Interviewer: What surface does this nanobody cover?

Designer: A largely acidic patch of strands and loops on a 2Fe-2S ferredoxin-type domain-containing protein from an unclassified Halobacteriovorax. All structures and binding effects here are predictions, and experiments might disagree.

Interviewer: The target sequence is: MPTVSLVQVTENGELIDEETLSFEIEAGENLWVGLELAGHVLPSGCLAGSCGTCRINVLEGSDNLSKLSVIENDTVEHIKGSYKEAYGETWLEGKEIRLSCRAKVTGDVKIHILKK

The binder starts as: QVQLQESGGGSVQPGGSLTLSCAASGYSFKHRSYGWFRQAPGKENEGVAAIGSLGSRTTYADSVKGRFTISRDNAKDTVYLRMNSLKPEDTAIYYCASGENYYLRAKFYKYWGQGTQVTVSS

This is the structural model for those sequences.
């Protein structure tokens, strides 16, 4: 079964290394749903990939998530634009933004939530 | 806090080999990524190699590919850099660093060791 490693974040979005949680999720399961079934509820809104509330950064294992759909891609590009305006292009460097409600898990992945 | 201590540096002739070790303590070793960086006198800090926390994914600088191998031993909380076919241009202080991904950019690494000297001279 795929393992999802969830690095915890502070209220300001800083990573908390000592609080990484691990969850086993059925292969092919939706990431947001799989975590909820494993007992961890991520931020959510519409769960349809249009509102962006379920946003995450993929630290490792991005090739173990399903490819972005058109809806997810459009929302992700908008989110990147907002972060670029707020924090600059260098803040986005090395980040891989996904919507957990639109991504299916096929292998091990390491993620953290993103704050609006 | 993550604390990192490098060892294994020293002097070798060109073509020689060395293995650097980095002992980690503090927070959980298995969930973190690690990298080796180096700084030669008068030069900027350069990423050398990095290893991820998942599936031992690795990244190498072009200048060391095929000669250097990064590895980790989660049972000993230790990261290694095996350096073969050493050249004078590999002379530098080598730093172990810990971060959340395995990109070779210093900005992604929060914790740093004190460094160990590697000297390659003919």
């Amino acid at each position: 079964m795929p393992t999802v490693s969830l690095v915890q974040v502070t209220e300001n979005g800083e990573l908390i290394d000592e609080e990484t949680l691990s969850f086993e999720i059925e292969a092919g399961e939706n990431l947001w749903v799989g975590l909820e079934l494993a007992g961890h509820v991520l931020p959510s809104g519409c769960l349809a990939g249009s509102c962006g509330t379920c946003r995450i950064n993929v630290l490792e294992g991005s090739d173990n998530l399903s490819k972005l759909s058109v809806i997810e891609n459009d929302t992700v590009e908008h989110i990147k634009g907002s972060y670029k305006e707020a924090y600059g292009e260098t803040w986005l460097e090395g980040k891989e933004i996904r919507l957990s409600c639109r991504a299916k898990v096929t292998g091990d992945v390491k993620i953290h939530i993103l704050k609006k | 806090q993550v604390q990192l201590q490098e060892s294994g540096g020293g002097s070798v002739q060109p073509g020689g080999s060395l293995t650097l070790s980095c002992a980690a303590s503090g927070y959980s070793f298995k969930h973190r990524s690690y990298g080796w960086f180096r700084q030669a006198p008068g030069k900027e800090n350069e990423g050398v190699a990095a290893i991820g926390s998942l599936g031992s994914r690795t990244t190498y600088a072009d200048s060391v590919k095929g000669r250097f191998t990064i590895s980790r031993d989660n049972a000993k909380d230790t990261v290694y850099l095996r350096m073969n076919s050493l050249k004078p241009e590999d002379t530098a202080i080598y730093y172990c660093a810990s971060g959340e991904n395995y990109y070779l950019r210093a900005k992604f690494y929060k914790y740093w060791g004190q460094g160990t000297q590697v000297t390659v001279s003919s």

Numbering runs sequentially along each chain, not by an antibody scheme. Is Gly52→Pro/Tyr102→Asp/Arg105→Leu worth making in the binder?

Designer: Gly52 grazes target Glu60, Tyr102 rests against it, and Arg105 forms a salt bridge with target Glu93. Probably not; binding is predicted to fall. No reliable pose emerges, and the three effects cannot be separated.

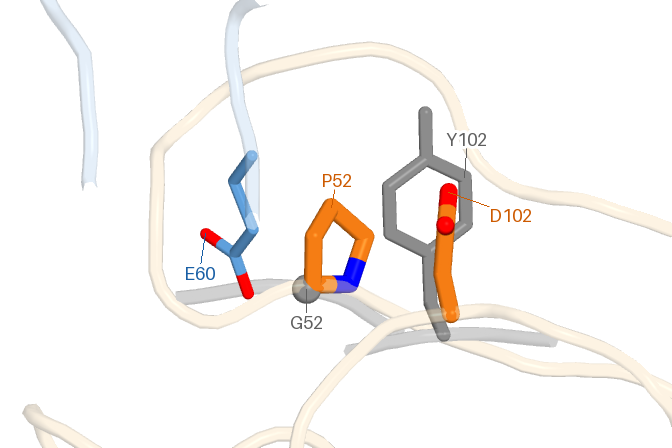
Gly52→Pro/Tyr102→Asp near target Glu60, with old side chains gray, new ones orange and target residues blue. Dashes in these pictures mark polar contacts in a single prediction; the description keeps to bonds found in a majority of the models.

Interviewer: Is the binder improved by Leu54→Gln?

Designer: Leu54, in CDR2, nestles against target Glu60, Asp108, Val109 and Lys110, with a backbone hydrogen bond to Glu60. It appears not; predicted binding worsens. The mutant's placement is uncertain, but this spot may prefer a nonpolar side chain.

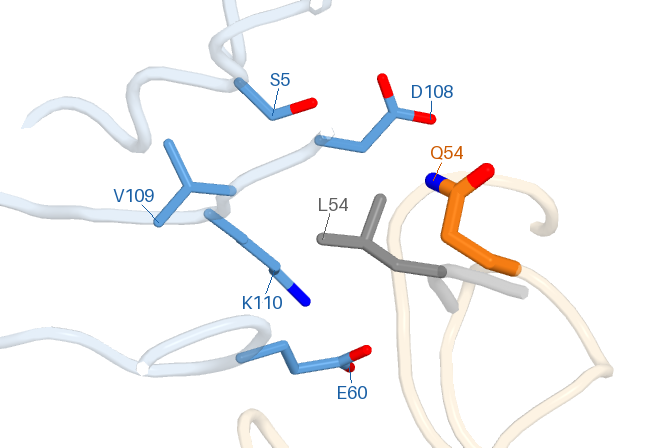
Leu54→Gln overlaid on the earlier pose, near target Glu60 and Val109.

Interviewer: Does Arg32→Met/Ser53→Thr/Leu54→Ile cost us anything?

Designer: Arg32 pairs with target Asp17, Ser53 hydrogen-bonds to target Glu60 and Lys110, and Leu54 packs alongside. Yes, modelled binding weakens, with no dependable pose. Losing the Arg32 charge could matter, though no substitution is isolated.

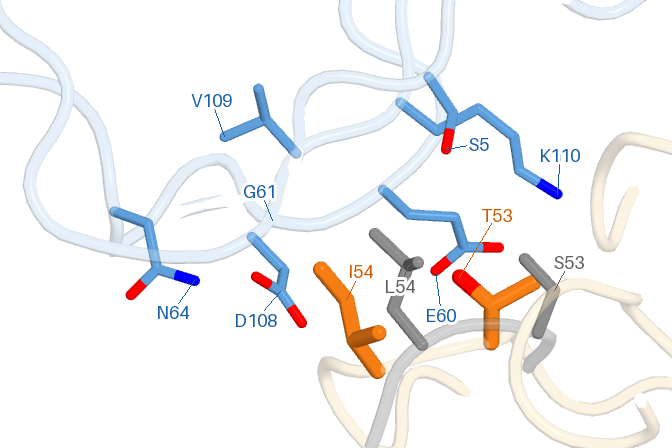
Ser53→Thr/Leu54→Ile near target Glu60, Asp108 and Lys110.

Interviewer: Is Gly52→Tyr worthwhile?

Designer: This CDR2 glycine only brushes target Glu60. Probably not; binding is expected to drop. The complex is poorly defined, but there may be no room for a ring.

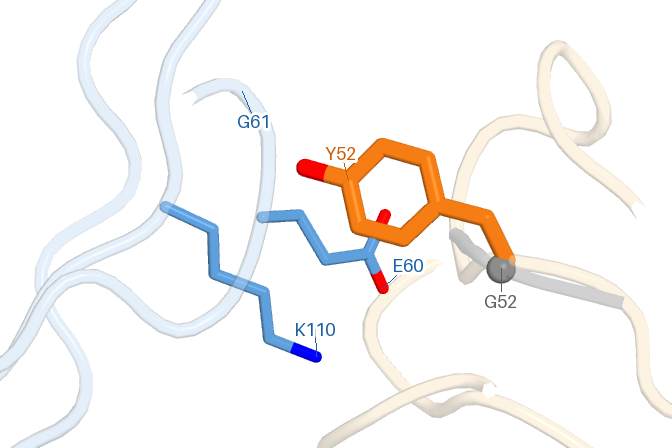
Gly52→Tyr overlaid on the earlier pose, near target Glu60, Gly61 and Lys110.

Interviewer: Does Phe108→Met improve things?

Designer: Phe108, in CDR3, lies against target Glu93 and Gly94. Apparently not; computed binding worsens, and no clear pose results. A flat ring may cover that loop better than a flexible chain.

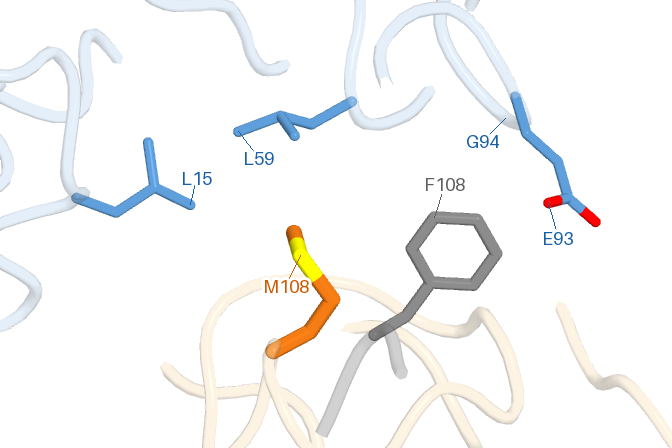
Phe108→Met near target Glu93 and Gly94.

Interviewer: Is there a cost to Tyr103→Phe?

Designer: Tyr103, also in CDR3, touches target Gly94. No cost; predicted binding holds. Phenylalanine keeps that contact, suggesting the hydroxyl is dispensable, although binder Phe108 loses contact with target Glu93. Without a gain, the starting sequence remains the working design.

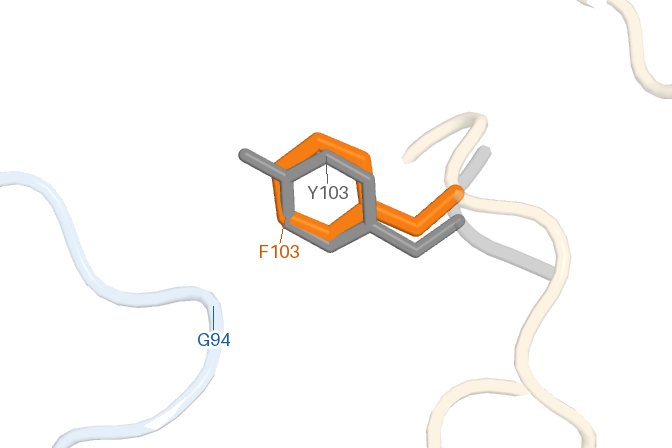
Tyr103→Phe beside target Gly94.

Interviewer: I'm thinking about Ser53→Leu. Worth it?

Designer: Ser53 supplies CDR2 hydrogen bonds to target Glu60 and Lys110. Probably not; binding is predicted to decline. The geometry is uncertain, but leucine adds bulk and removes a hydroxyl, which likely suits those charged partners poorly.

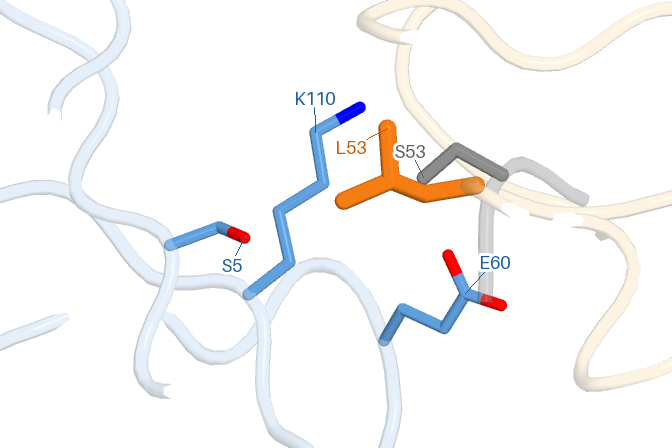
Ser53→Leu near target Glu60 and Lys110.

Interviewer: Is the binder better with Lys107→Pro?

Designer: Lys107, in CDR3, bonds to the backbone of target Thr90 and pairs with target Glu93. It appears not; modelled binding worsens, without a trustworthy pose. Proline can supply neither interaction and may also distort the loop.

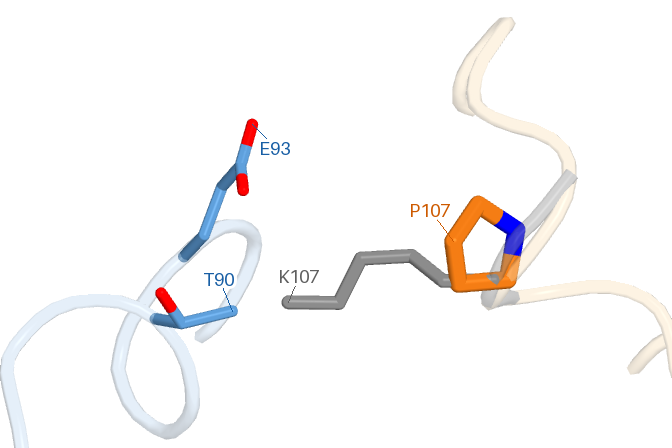
Lys107→Pro near target Thr90 and Glu93.

Interviewer: Do we lose anything with Gly52→Asp?

Designer: Gly52 sits just within reach of target Glu60. Yes, predicted binding falls, and the pose is unresolved. Charge repulsion is possible, but tyrosine also hurts, so crowding or a need for glycine's flexibility fits better.

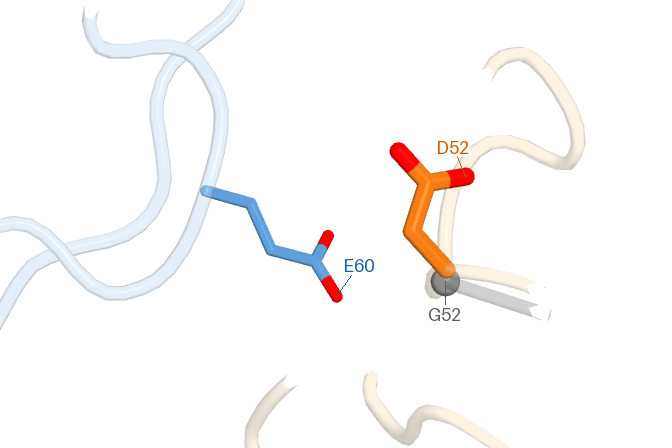
Gly52→Asp beside target Glu60.

Interviewer: Is Lys110→Asp, in the binder's CDR3, worth making?

Designer: The binder's own Lys110 lightly touches target Leu15 and Asp17. Probably not; weaker binding is expected. No convincing pose appears, though a new negative charge could repel that target aspartate.

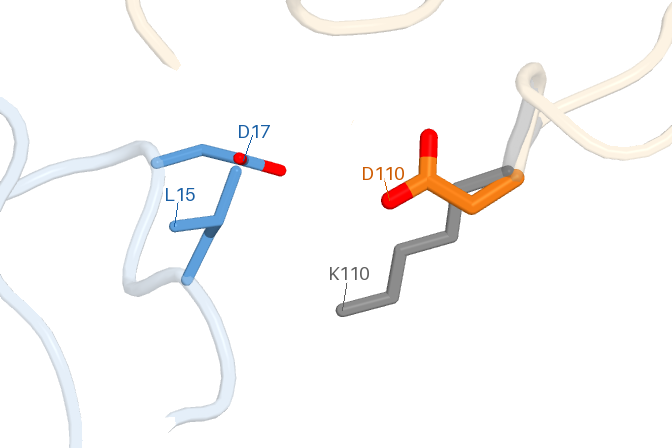
Binder Lys110→Asp overlaid on the earlier pose, near target Leu15 and Asp17.

Interviewer: Does Ser33→Leu improve the binder?

Designer: Ser33, in CDR1, hydrogen-bonds to target Glu60. Seemingly not; computed binding worsens. The mutant cannot be placed reliably, but leucine may be too bulky and greasy beside that carboxylate.

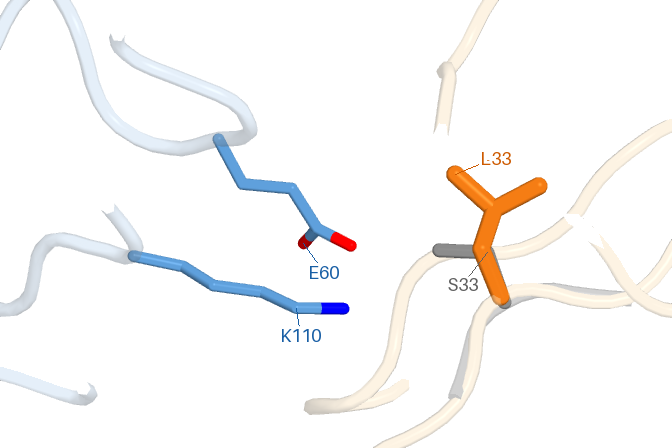
Ser33→Leu overlaid on the earlier pose, near target Glu60 and Lys110.

Interviewer: Does Tyr27→His/Leu54→Trp/Arg105→Asp carry a cost?

Designer: Tyr27 leans on target Glu18, Leu54 on the strands around target Val109, and Arg105 pairs with target Glu93. Yes, predicted binding drops, leaving no settled pose. Tryptophan's bulk or the charge reversal could contribute, but neither is isolated.

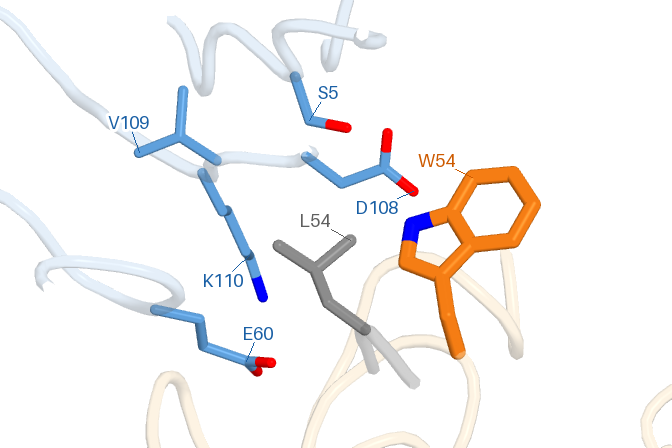
Leu54→Trp overlaid on the earlier pose, near target Glu60 and Val109.

Interviewer: Is Leu54→Ile worth making alone?

Designer: Leu54 contacts target Glu60 and Asp108 through Lys110. Probably, yes. A gain in binding is predicted, and this becomes the working design. Isoleucine keeps the same partners and backbone hydrogen bond, so the contacts don't explain the gain. The earlier triple containing it presumably suffers from its other substitutions or their combination.

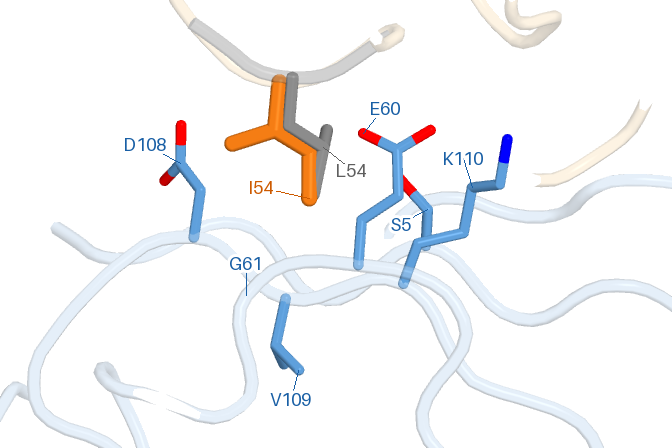
Leu54→Ile near target Glu60, Asp108, Val109 and Lys110.

Interviewer: Is that design improved by Tyr27→Asn/Gly52→His/Ser53→Arg?

Designer: Tyr27 now touches target Asp17 and Glu18, bonding to the latter's backbone. Gly52 skims target Glu60, while Ser53 bonds to it and target Lys110. It appears not; predicted binding is far worse, with no credible pose. Crowding in CDR2 would fit the single mutants at 52 and 53, though losing Tyr27 may contribute.

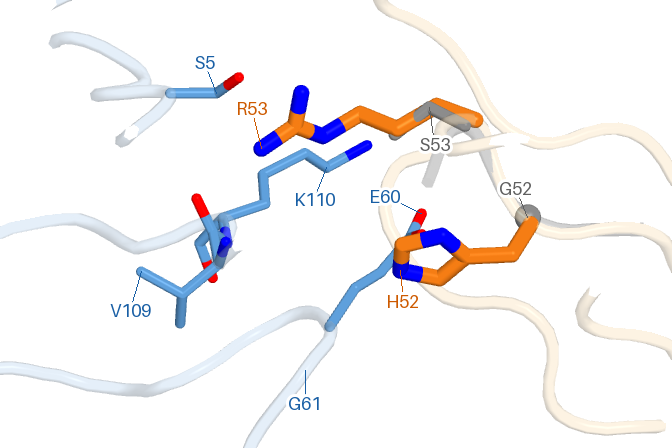
Gly52→His/Ser53→Arg overlaid on the earlier pose, near target Glu60 and Lys110.

Interviewer: Does Glu100→His cost us binding?

Designer: Glu100, in CDR3, touches target Leu15 and Leu59 and makes a salt bridge and backbone hydrogen bond with target Lys110, while lying near target Asp17. No, it gains predicted binding and joins the working design. Histidine keeps the packing and backbone bond, reaches target Val7, and replaces the salt bridge with a hydrogen bond. Less repulsion from Asp17 and broader packing probably outweigh the losses, which include binder Ser33's bond to target Glu60.

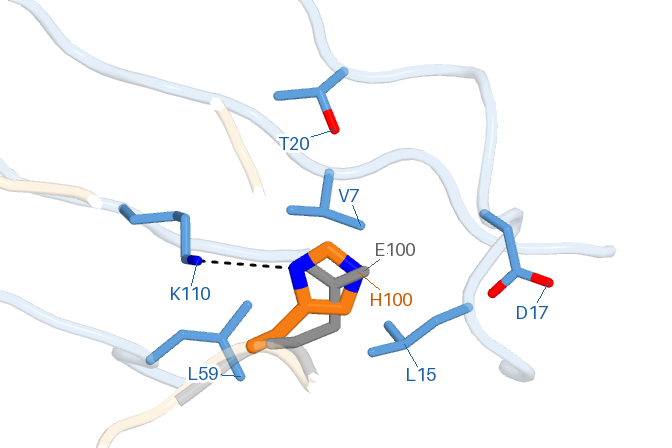
Glu100→His among target Val7, Leu15, Asp17, Leu59 and Lys110.

Interviewer: Is Gly55→Asp worth adding?

Designer: Gly55, in CDR2, has no consistent target contact. Not for binding; no change is expected, so glycine stays. The aspartate approaches the like charge of target Glu60, apparently with little penalty.

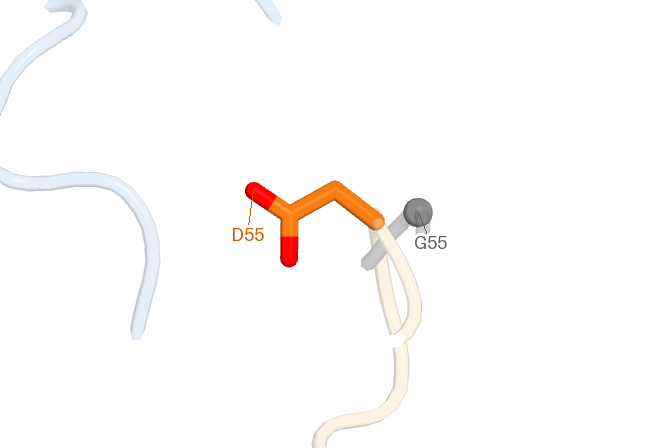
Gly55→Asp, with no target residue close enough to draw.

Interviewer: Is Phe108→Tyr an improvement?

Designer: Phe108 still covers target Glu93 and Gly94. It appears not; modelled binding worsens. Tyrosine keeps both contacts and adds a hydrogen bond to the Gly94 backbone, so the contacts leave the loss unexplained.

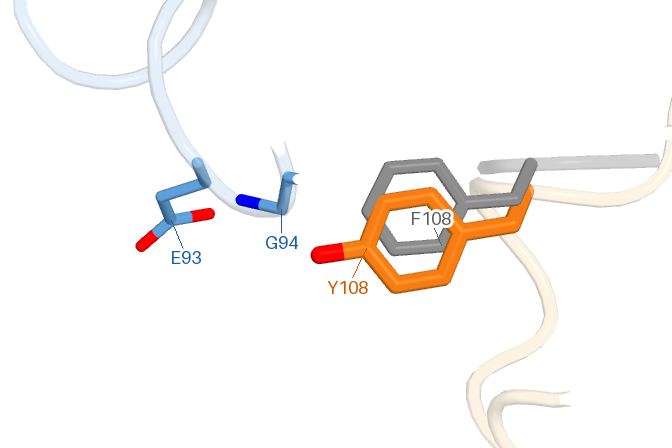
Phe108→Tyr beside target Glu93 and Gly94.

Interviewer: Do we give up anything with His31→Asp/Ser56→Gly/Asn101→Gln?

Designer: His31, in CDR1, touches target Thr20 and has a backbone hydrogen bond to target Lys110. Ser56 makes no lasting contact, and Asn101 grazes target Leu59 and Glu60. No, binding is predicted to rise, and all three enter the working design. Asp31 keeps the old contacts, Gly56 stays unengaged, and Gln101 packs against target Leu59 and bonds to the backbone of target Gly94. Glutamine's longer reach may help, but the credit belongs to the set.

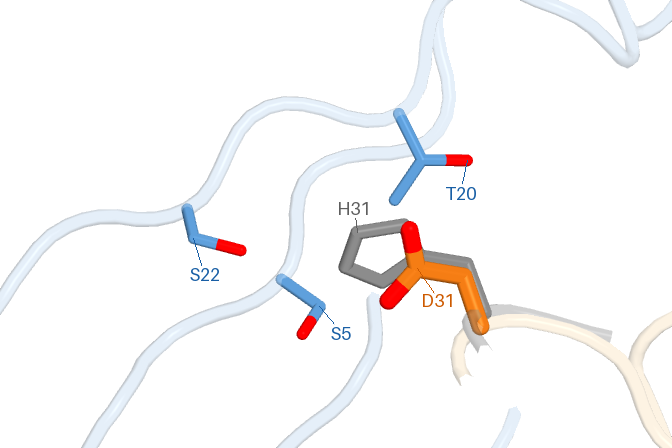
His31→Asp near target Ser5, Thr20 and Ser22.

Interviewer: What about Tyr103→Thr? Worth it?

Designer: Tyr103 rests on target Gly94. Probably not; binding is predicted to fall sharply. Threonine makes no stable contact. Binder His100 loses target Leu59 and binder Phe108 loses target Glu93, although binder Ser33 regains its bond to target Glu60. Since phenylalanine is tolerated, the ring may brace CDR3.

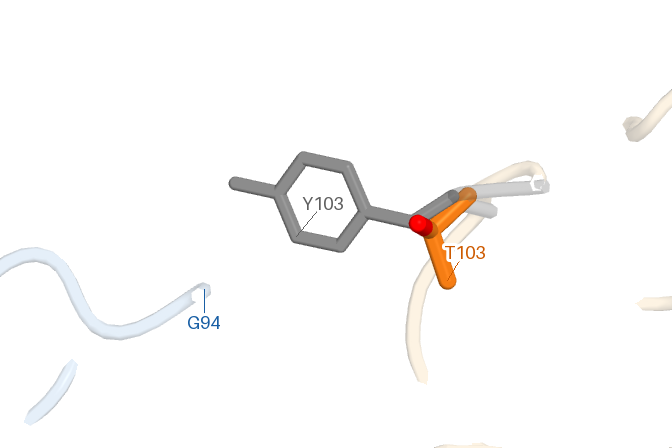
Tyr103→Thr near target Gly94.

Interviewer: Which design comes out best overall?

Designer: The one carrying His31→Asp/Leu54→Ile/Ser56→Gly/Glu100→His/Asn101→Gln. Its predicted binding is far better than the start's, with moderate confidence in the interface.

Its sequence is: QVQLQESGGGSVQPGGSLTLSCAASGYSFKDRSYGWFRQAPGKENEGVAAIGSIGGRTTYADSVKGRFTISRDNAKDTVYLRMNSLKPEDTAIYYCASGHQYYLRAKFYKYWGQGTQVTVSS

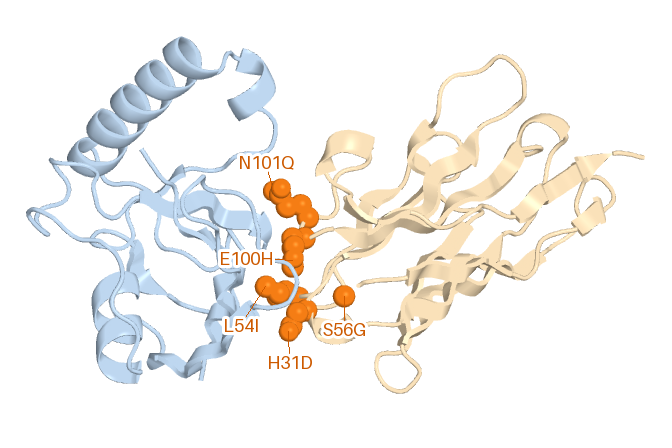
The final complex, with the target pale blue, the binder pale orange and side chains that differ from the start as orange spheres.

Interviewer: So what does this target want from a binder?

Designer: Around target Glu60 and Lys110, the predictions favor a compact CDR2, with glycine at 52, a small hydrogen-bonding serine at 53 and nonpolar isoleucine at 54. In CDR3, they prefer histidine to glutamate at 100, against target Val7, Leu15 and Leu59. Over target Gly94, they favor an aromatic ring at binder position 103 and phenylalanine at 108. Binder Asp31, Gly56 and Gln101 are supported only as a group.

Positive binder residues meet the target's acids in the modelled complex: Arg32 and Lys110 pair with target Asp17, Arg57 with target Asp63, and Arg105 and Lys107 with target Glu93. Only the two lysines are probed individually. The predictions disfavor bulk at binder positions 33, 52 and 53, glutamine at 54, losing the ring at 103, proline at 107, methionine or tyrosine at 108, and negative charge facing target Asp17.